The starting design is a 116-residue nanobody set against the alanyl-tRNA editing protein AlaX-M of Saccharolobus solfataricus. Structures and changes in binding alike come from computer prediction, not laboratory measurement.

Target: MTEELYLKDSYIKEFEGRVVRIEGNYVILDKTAFYPGGGGLDNDTGFLVNEKGERISVTEVKRGENGEILHKIDQNGSLNVNEKVIGTIDWDRRYRMMRLHTASHIVAALAYRKFGALITGGHISPEQAKDDFNVENKDTLIELINEANEIIKKDIELKIYFLPREEALMIPAIVKLAGRNPPQIPIWRIVEIPGIDIQADGGPHVKNTKEIGEIVLLKVENKGKGRKRVYYTVKP

Starting design: EVQLVESGGGLVQPGRSLTLSCAASGFTVSATLMGWYRQAPGKQRELVAAIYLETIDYADSVKGRFTISRDNAKNSIYLQMNSLRPEDTALYYCAAIVIWDDTYYWGQGTQVTVSS

Modelled complex:
């Protein structure tokens, strides 16, 4: 079982861990700030520094069996079980995904609020986000992006906290996730953008909406039968 | 290796108290979603209490009678069970839970029997 430091603080970009197990090219640590992907987001990359000061690239991070987080390394035999390591996240990559992830929550909340539309799929890379909506009109999506940018300017602080599952399920906005086989665990992580959005969510976010910058629409694709796919990025 | 070792079960009369302990190794209890579950004969395993950071959840059937607590120095959790009733009779399990992917680690359990 790996302690997942990003659940408490998305801004941990350097951490000390200990090698618990090695399986081929994968290293399991006692704790990590490396995000393994999920919720549509790509995984982190970065590096580990061993006790000799050697830098080892982490090229992939994924969730393994039994609550372990697997770090793929590019140098077999460079680490030993019980060895201390310093992990460093590729911060430019991570921070762009944090900006896009928080942006996607605003976009989703607006789509639901304005049109009753739910996101049916999504993906976030460092370069862009894409979201699938059941919306018939492209102009509607352009206006939605414009409104999201107005919300960003309101300088809203995010809140991340934990609730008993039963309390979280009493929140109407969260109930939309319950229709997708909600987690059965007794305590949920909640990410709230006050006045805008509230979701159960395990991924990294920015602390304030102003950190998103500006959402830029890249394209809209028709996916058939009233479905649209929206591609957007953030600038600078 | 994750290990959970429960203790403190036994036979007790209705209205009395017991304290269960769970010693954990292979991970840090203070950074983990921990829980007590129980399974009565012929029934499904059910949540009794859970703790993560400062957040605590109790099953309705034990609220006001049971208290979950954590000792970080001993890497352990406890269940204080007061005002025990015959319907509290069960095998009690300590659990460590991965907070977002529904993965559970279980102890072997400790039996609590409440009878005259």

Residues are numbered sequentially along each chain, not by an antibody scheme. The binder's CDR2, helped by Leu33 of CDR1 and framework Leu47, covers a largely nonpolar target patch formed by Phe162, Leu163, Pro164, Pro186 and Ile187. CDR1 also meets the target's N-terminus at Met1 and Glu3, while CDR3 reaches from target Arg63, Asn66 and Gly67 to the loop bearing Gln184 and Ile185. Each variant is made from the best design so far, initially this one.

## Design 1: T103V

Thr103 of CDR3 rests against target Asn66. If we introduce T103V, we see tighter predicted binding, and the change is carried forward. Valine keeps that contact and adds target Gly67. Exchanging a hydroxyl for a methyl probably lets a side chain of the same size pack better on this loop.

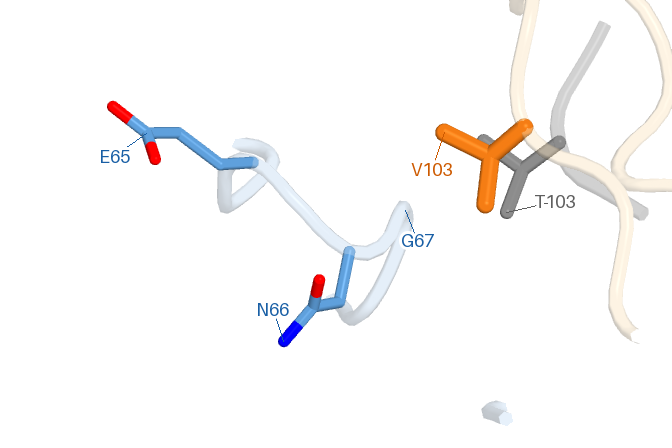
T103V beside target Glu65, Asn66 and Gly67, with the old side chain gray, the new one orange and target residues blue. These views use one predicted model apiece and draw its polar contacts as dashes; a bond that most other predictions lack is treated as absent in the text.

## Design 2: T32W+V98H+I99M

Binder Thr32, Val98 and Ile99 touch target Met1, Gly67 and Leu7, respectively. This variant's affinity is estimated to be far lower than that of the best design so far. Trp32 adds target Thr2, His98 hydrogen-bonds to the backbone of target Asn66 and Gly67, and Met99 reaches target Phe162. However, binder Trp100 and Val103 lose contacts, suggesting that the added bulk displaces CDR3.

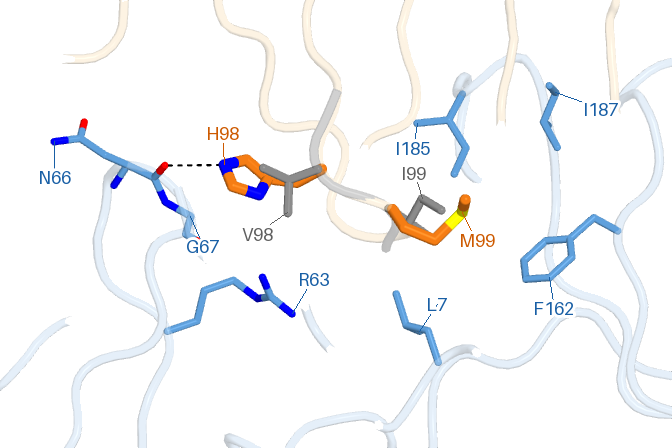
V98H and I99M with target Leu7, Asn66, Gly67 and Phe162.

## Design 3: A31N+W100S+Y105L

Binder Ala31 touches target Glu3, Trp100 lies on target Arg189 and Ala200 to Gly202, and Tyr105 meets target Met1 and the Asn66 backbone. In this variant, predicted recognition of the target is essentially unchanged. Asn31 hydrogen-bonds to target Glu3 and Lys8, and Ser100 to target Glu4 and Arg63. These gains may offset the loss of the tryptophan's packing and the tyrosine's hydrogen bond.

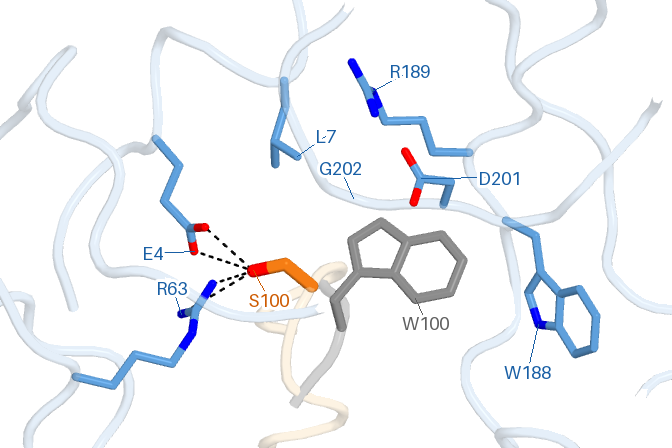
W100S with target Glu4, Arg63 and Arg189.

## Design 4: F27L

Phe27 of CDR1 leans on target Met1. The F27L form is predicted to perform on a par with the best design so far. Leucine still meets Met1, and binder Gly26 gains a backbone hydrogen bond to that residue, so the aromatic ring seems dispensable.

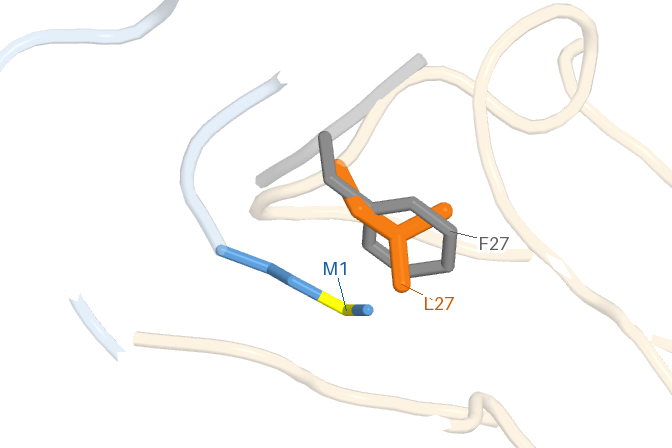
F27L beside target Met1.

## Design 5: T32W

Binder Thr32, which touches target Met1, now changes alone. Computed against the best design so far, T32W is negative for binding. Tryptophan adds target Thr2, but binder Phe27 and Ala96 lose Met1, and Val98 loses target Gly67. The large ring probably crowds its neighbours, which could explain part of the decline in design 2.

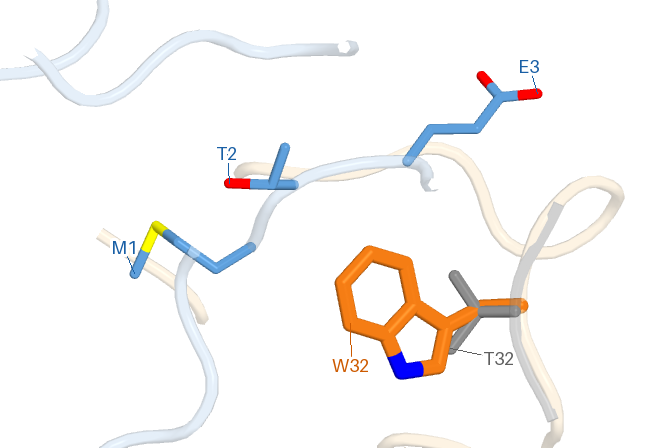
T32W with target Met1, Thr2 and Glu3.

## Design 6: A50L+I51V+W100F

Binder Ala50 sits on target Pro186, Ile51 grazes target Ile187, and Trp100 covers the target surface around Asp201. With these three changes, we see looser predicted binding. Leu50 reaches Ile187, Val51 has no lasting contact, and Phe100 keeps most of the tryptophan's partners. Binder Leu33 and Leu47 lose Pro186, and Tyr52 loses Ile187, so leucine may wedge apart a closely fitted patch.

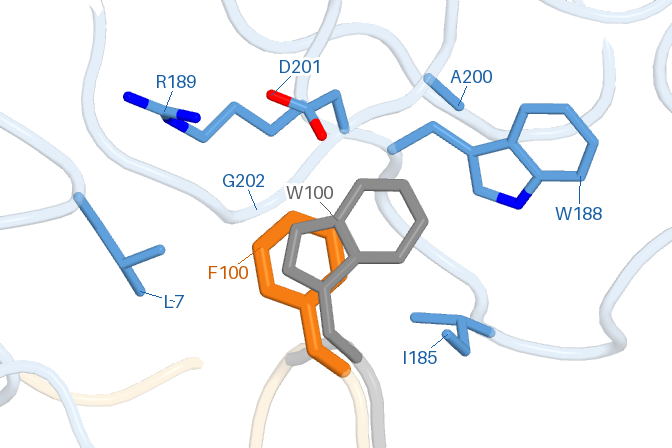
W100F with target Leu7, Ile185, Arg189 and Asp201.

## Design 7: W100F

Here only binder Trp100 changes, at its site against target Arg189 and Ala200 to Gly202. The variant's estimated affinity is close to that of the best design so far. Phenylalanine trades target Ala200 for Leu7. Since the smaller ring suffices, the loss in design 6 likely involves binder position 50 or 51.

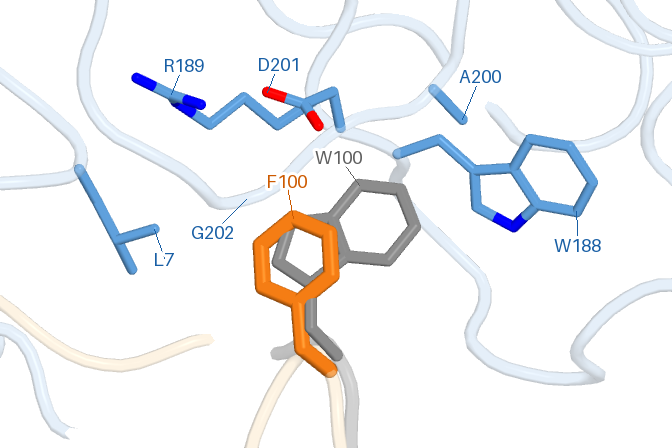
W100F with target Leu7, Arg189, Ala200 and Gly202.

## Design 8: D101W

Binder Asp101 lies against target Arg63. In the D101W variant, modelled recognition holds steady. Tryptophan rests on the same arginine, suggesting that this position needs neither a negative charge nor a small side chain.

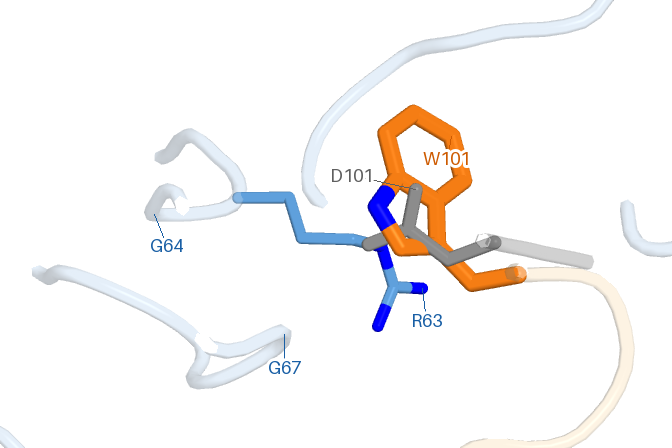
D101W with target Arg63, Gly64 and Gly67.

## Design 9: V98N+W100V+D101S

In CDR3, Val98 touches target Gly67, Trp100 the target surface around Asp201, and Asp101 target Arg63. This form is predicted to perform better than the best design so far, and all three changes are carried forward. Asn98 hydrogen-bonds to target Glu4, Val100 meets target Leu7 and Arg63, and Ser101 stays on Arg63. An amide suits the glutamate's carboxylate, although this comparison alone cannot assign the credit.

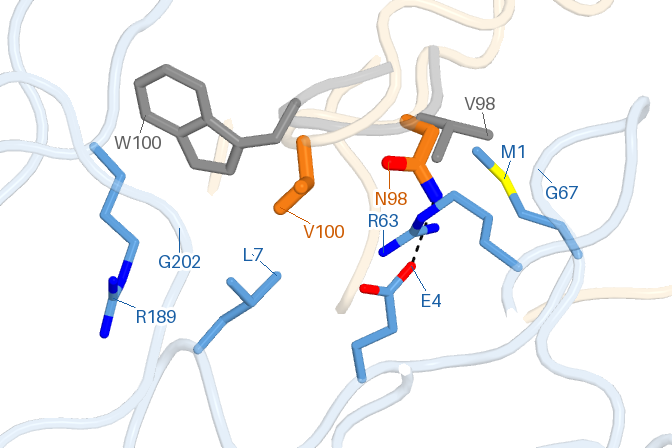
W100V and V98N with target Glu4, Leu7 and Arg63.

## Design 10: F27V

Binder Phe27 still contacts target Met1. Against the best design so far, the computed outcome of F27V is flat. Valine keeps Met1 and binder Gly26 bonds to its backbone, while binder Thr32 and Tyr105 lose it. As with leucine, the target's terminus appears to accommodate a smaller nonpolar partner.

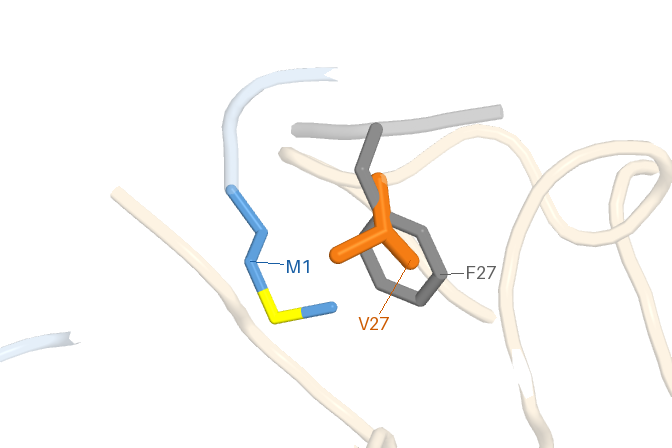
F27V beside target Met1.

## Design 11: N98V

Binder Asn98 hydrogen-bonds to target Glu4. If we restore valine, we see weaker predicted binding. Its side chain cannot make that bond and only brushes the target, while binder Val100 loses target Leu7. This isolates asparagine as valuable in the present loop, probably through its bond to Glu4.

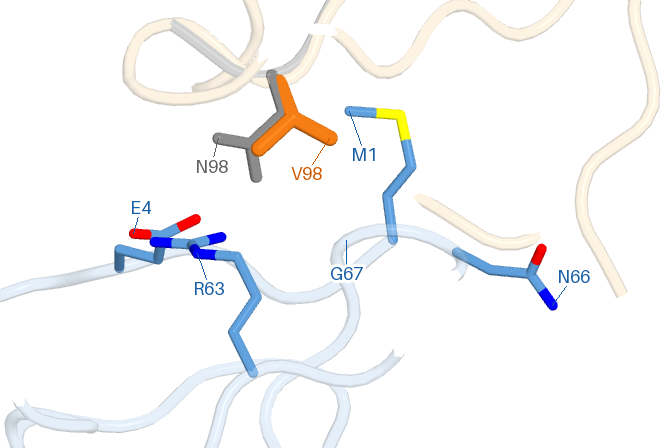
N98V with target Glu4, Arg63 and Gly67.

## Design 12: T32V+T55M+Y105I

Binder Thr32 and Tyr105 touch target Met1, and Tyr105 bonds to the target's Asn66 backbone. Binder Thr55 sits on the nonpolar patch, hydrogen-bonded to the backbone of target Phe162. The variant's affinity is estimated to be near that of the best design so far. Both hydrogen bonds disappear, but Val32 and Ile105 keep Met1, and Met55 retains target Pro164 and Ile187. Nonpolar packing may compensate.

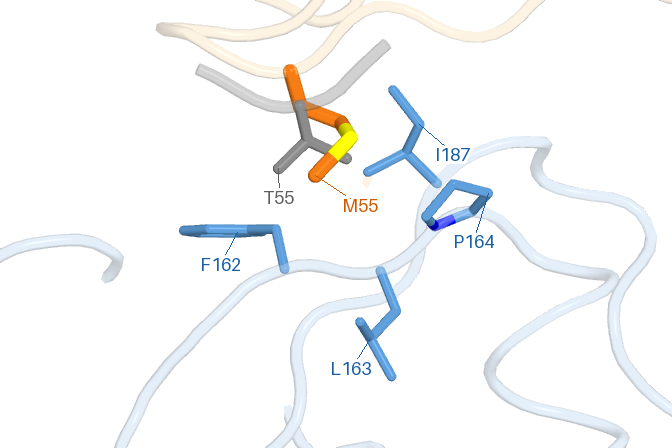
T55M with target Phe162, Pro164 and Ile187.

## Design 13: N98Q+V100W+V103I

Binder Asn98 bonds to target Glu4, Val100 touches target Leu7 and Arg63, and Val103 meets target Asn66 and Gly67. In this variant, predicted recognition is poorer. Gln98 keeps the bond, Trp100 extends to target Arg189, Asp201 and Gly202, and Ile103 keeps its partners. Yet binder Ile97, Ile99 and Tyr104 lose packing against target Ile185 or Ile187, so three larger side chains may together shift CDR3.

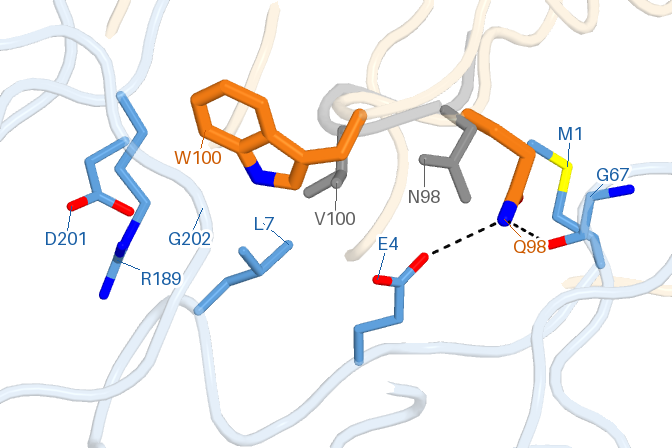
N98Q and V100W with target Glu4, Leu7 and Arg189.

## Design 14: L33I+T55A+V103H

Binder Leu33 covers target Pro186 and Ile187, Thr55 lies along target Phe162 to Pro164, and Val103 meets target Asn66 and Gly67. This form is predicted to perform far worse than the best design so far. Ile33 loses Pro186, and Ala55 loses target Leu163, Pro164 and the Phe162 hydrogen bond, though His103 bonds to the target backbone at Glu65 and Asn66. Thinner coverage of the nonpolar patch is a plausible cause, but no change is isolated.

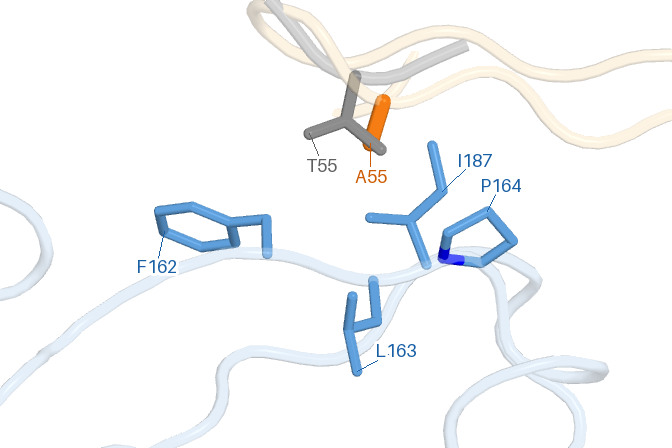
T55A with target Phe162, Leu163, Pro164 and Ile187.

## Design 15: N98F+I99W+D102S

Binder Asn98 bonds to target Glu4, Ile99 rests on target Phe162 and Ile187, and Asp102 touches target Ile185. Computed against the best design so far, these changes are strongly negative for binding. The binder cannot be placed reliably, so contacts offer no explanation. Two adjacent large rings may simply not fit.

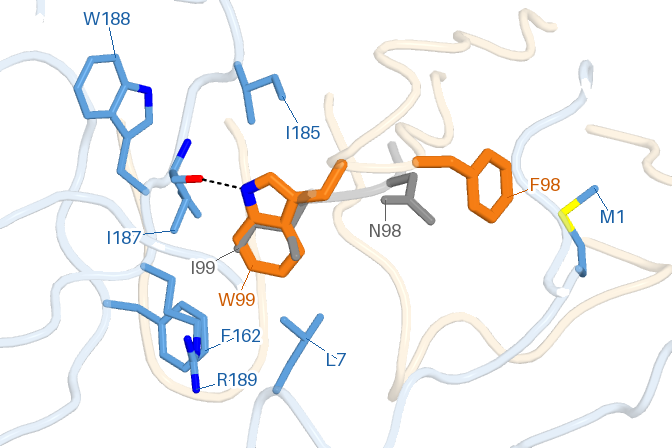
I99W and N98F with target Leu7, Phe162 and Ile187.

## Design 16: Y104R

Binder Tyr104 lies against target Ile185. If we introduce Y104R, we see slightly tighter predicted binding, and the change is kept. Arginine hydrogen-bonds to the backbone of target Gln184, while binder Ile97 loses Ile185. A long, flexible donor probably suits this loop, with the lost packing perhaps limiting the gain.

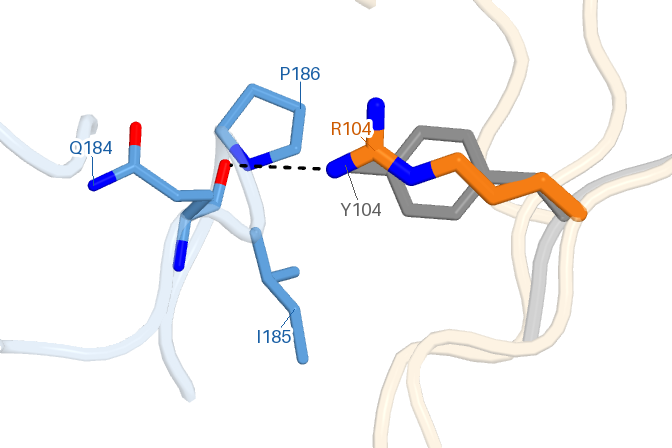
Y104R with target Gln184, Ile185 and Pro186.

## The resulting interface

The best design overall is design 16, which carries V98N+W100V+D101S+T103V+Y104R. It ranks far above the start in predicted binding, and its interface is modelled with confidence.

Final design: EVQLVESGGGLVQPGRSLTLSCAASGFTVSATLMGWYRQAPGKQRELVAAIYLETIDYADSVKGRFTISRDNAKNSIYLQMNSLRPEDTALYYCAAINIVSDVRYWGQGTQVTVSS

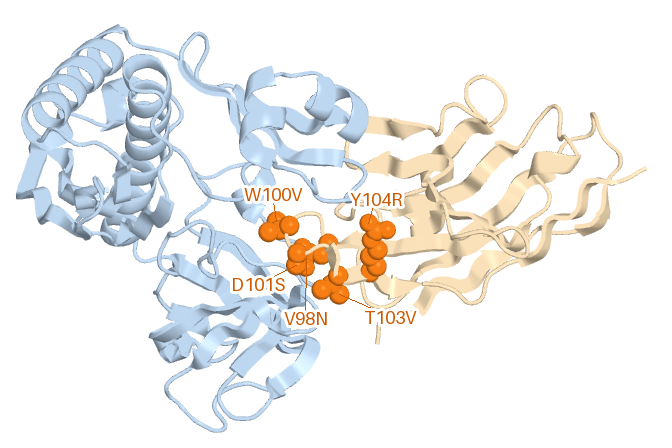
The whole final complex, with the target pale blue, the binder pale orange and side chains that differ from the start as orange spheres.

The predictions favor close, mostly nonpolar coverage of target Phe162, Pro164, Pro186 and Ile187, supplied by binder Leu33, Leu47, Ala50, Tyr52, Leu53, Thr55, Ile97 and Ile99. Within CDR3, they favor asparagine at 98 to bond with target Glu4, valine at 103 against target Asn66 and Gly67, and, more weakly, arginine at 104 to reach the target's Gln184 backbone.

Binder position 27 accepts smaller nonpolar residues, and 100 and 101 accept varied sizes and polarities. Position 105 tolerates aliphatic replacements, at least in combination with other changes. The predictions argue against tryptophan at 32 and a return to valine at 98. Less certainly, because the changes come in groups, they also disfavor enlarging 50, 98 or 99 and reducing the contacts made by 33 and 55. Added hydrogen bonds do not guarantee better predicted binding, particularly when neighbouring residues lose their fit.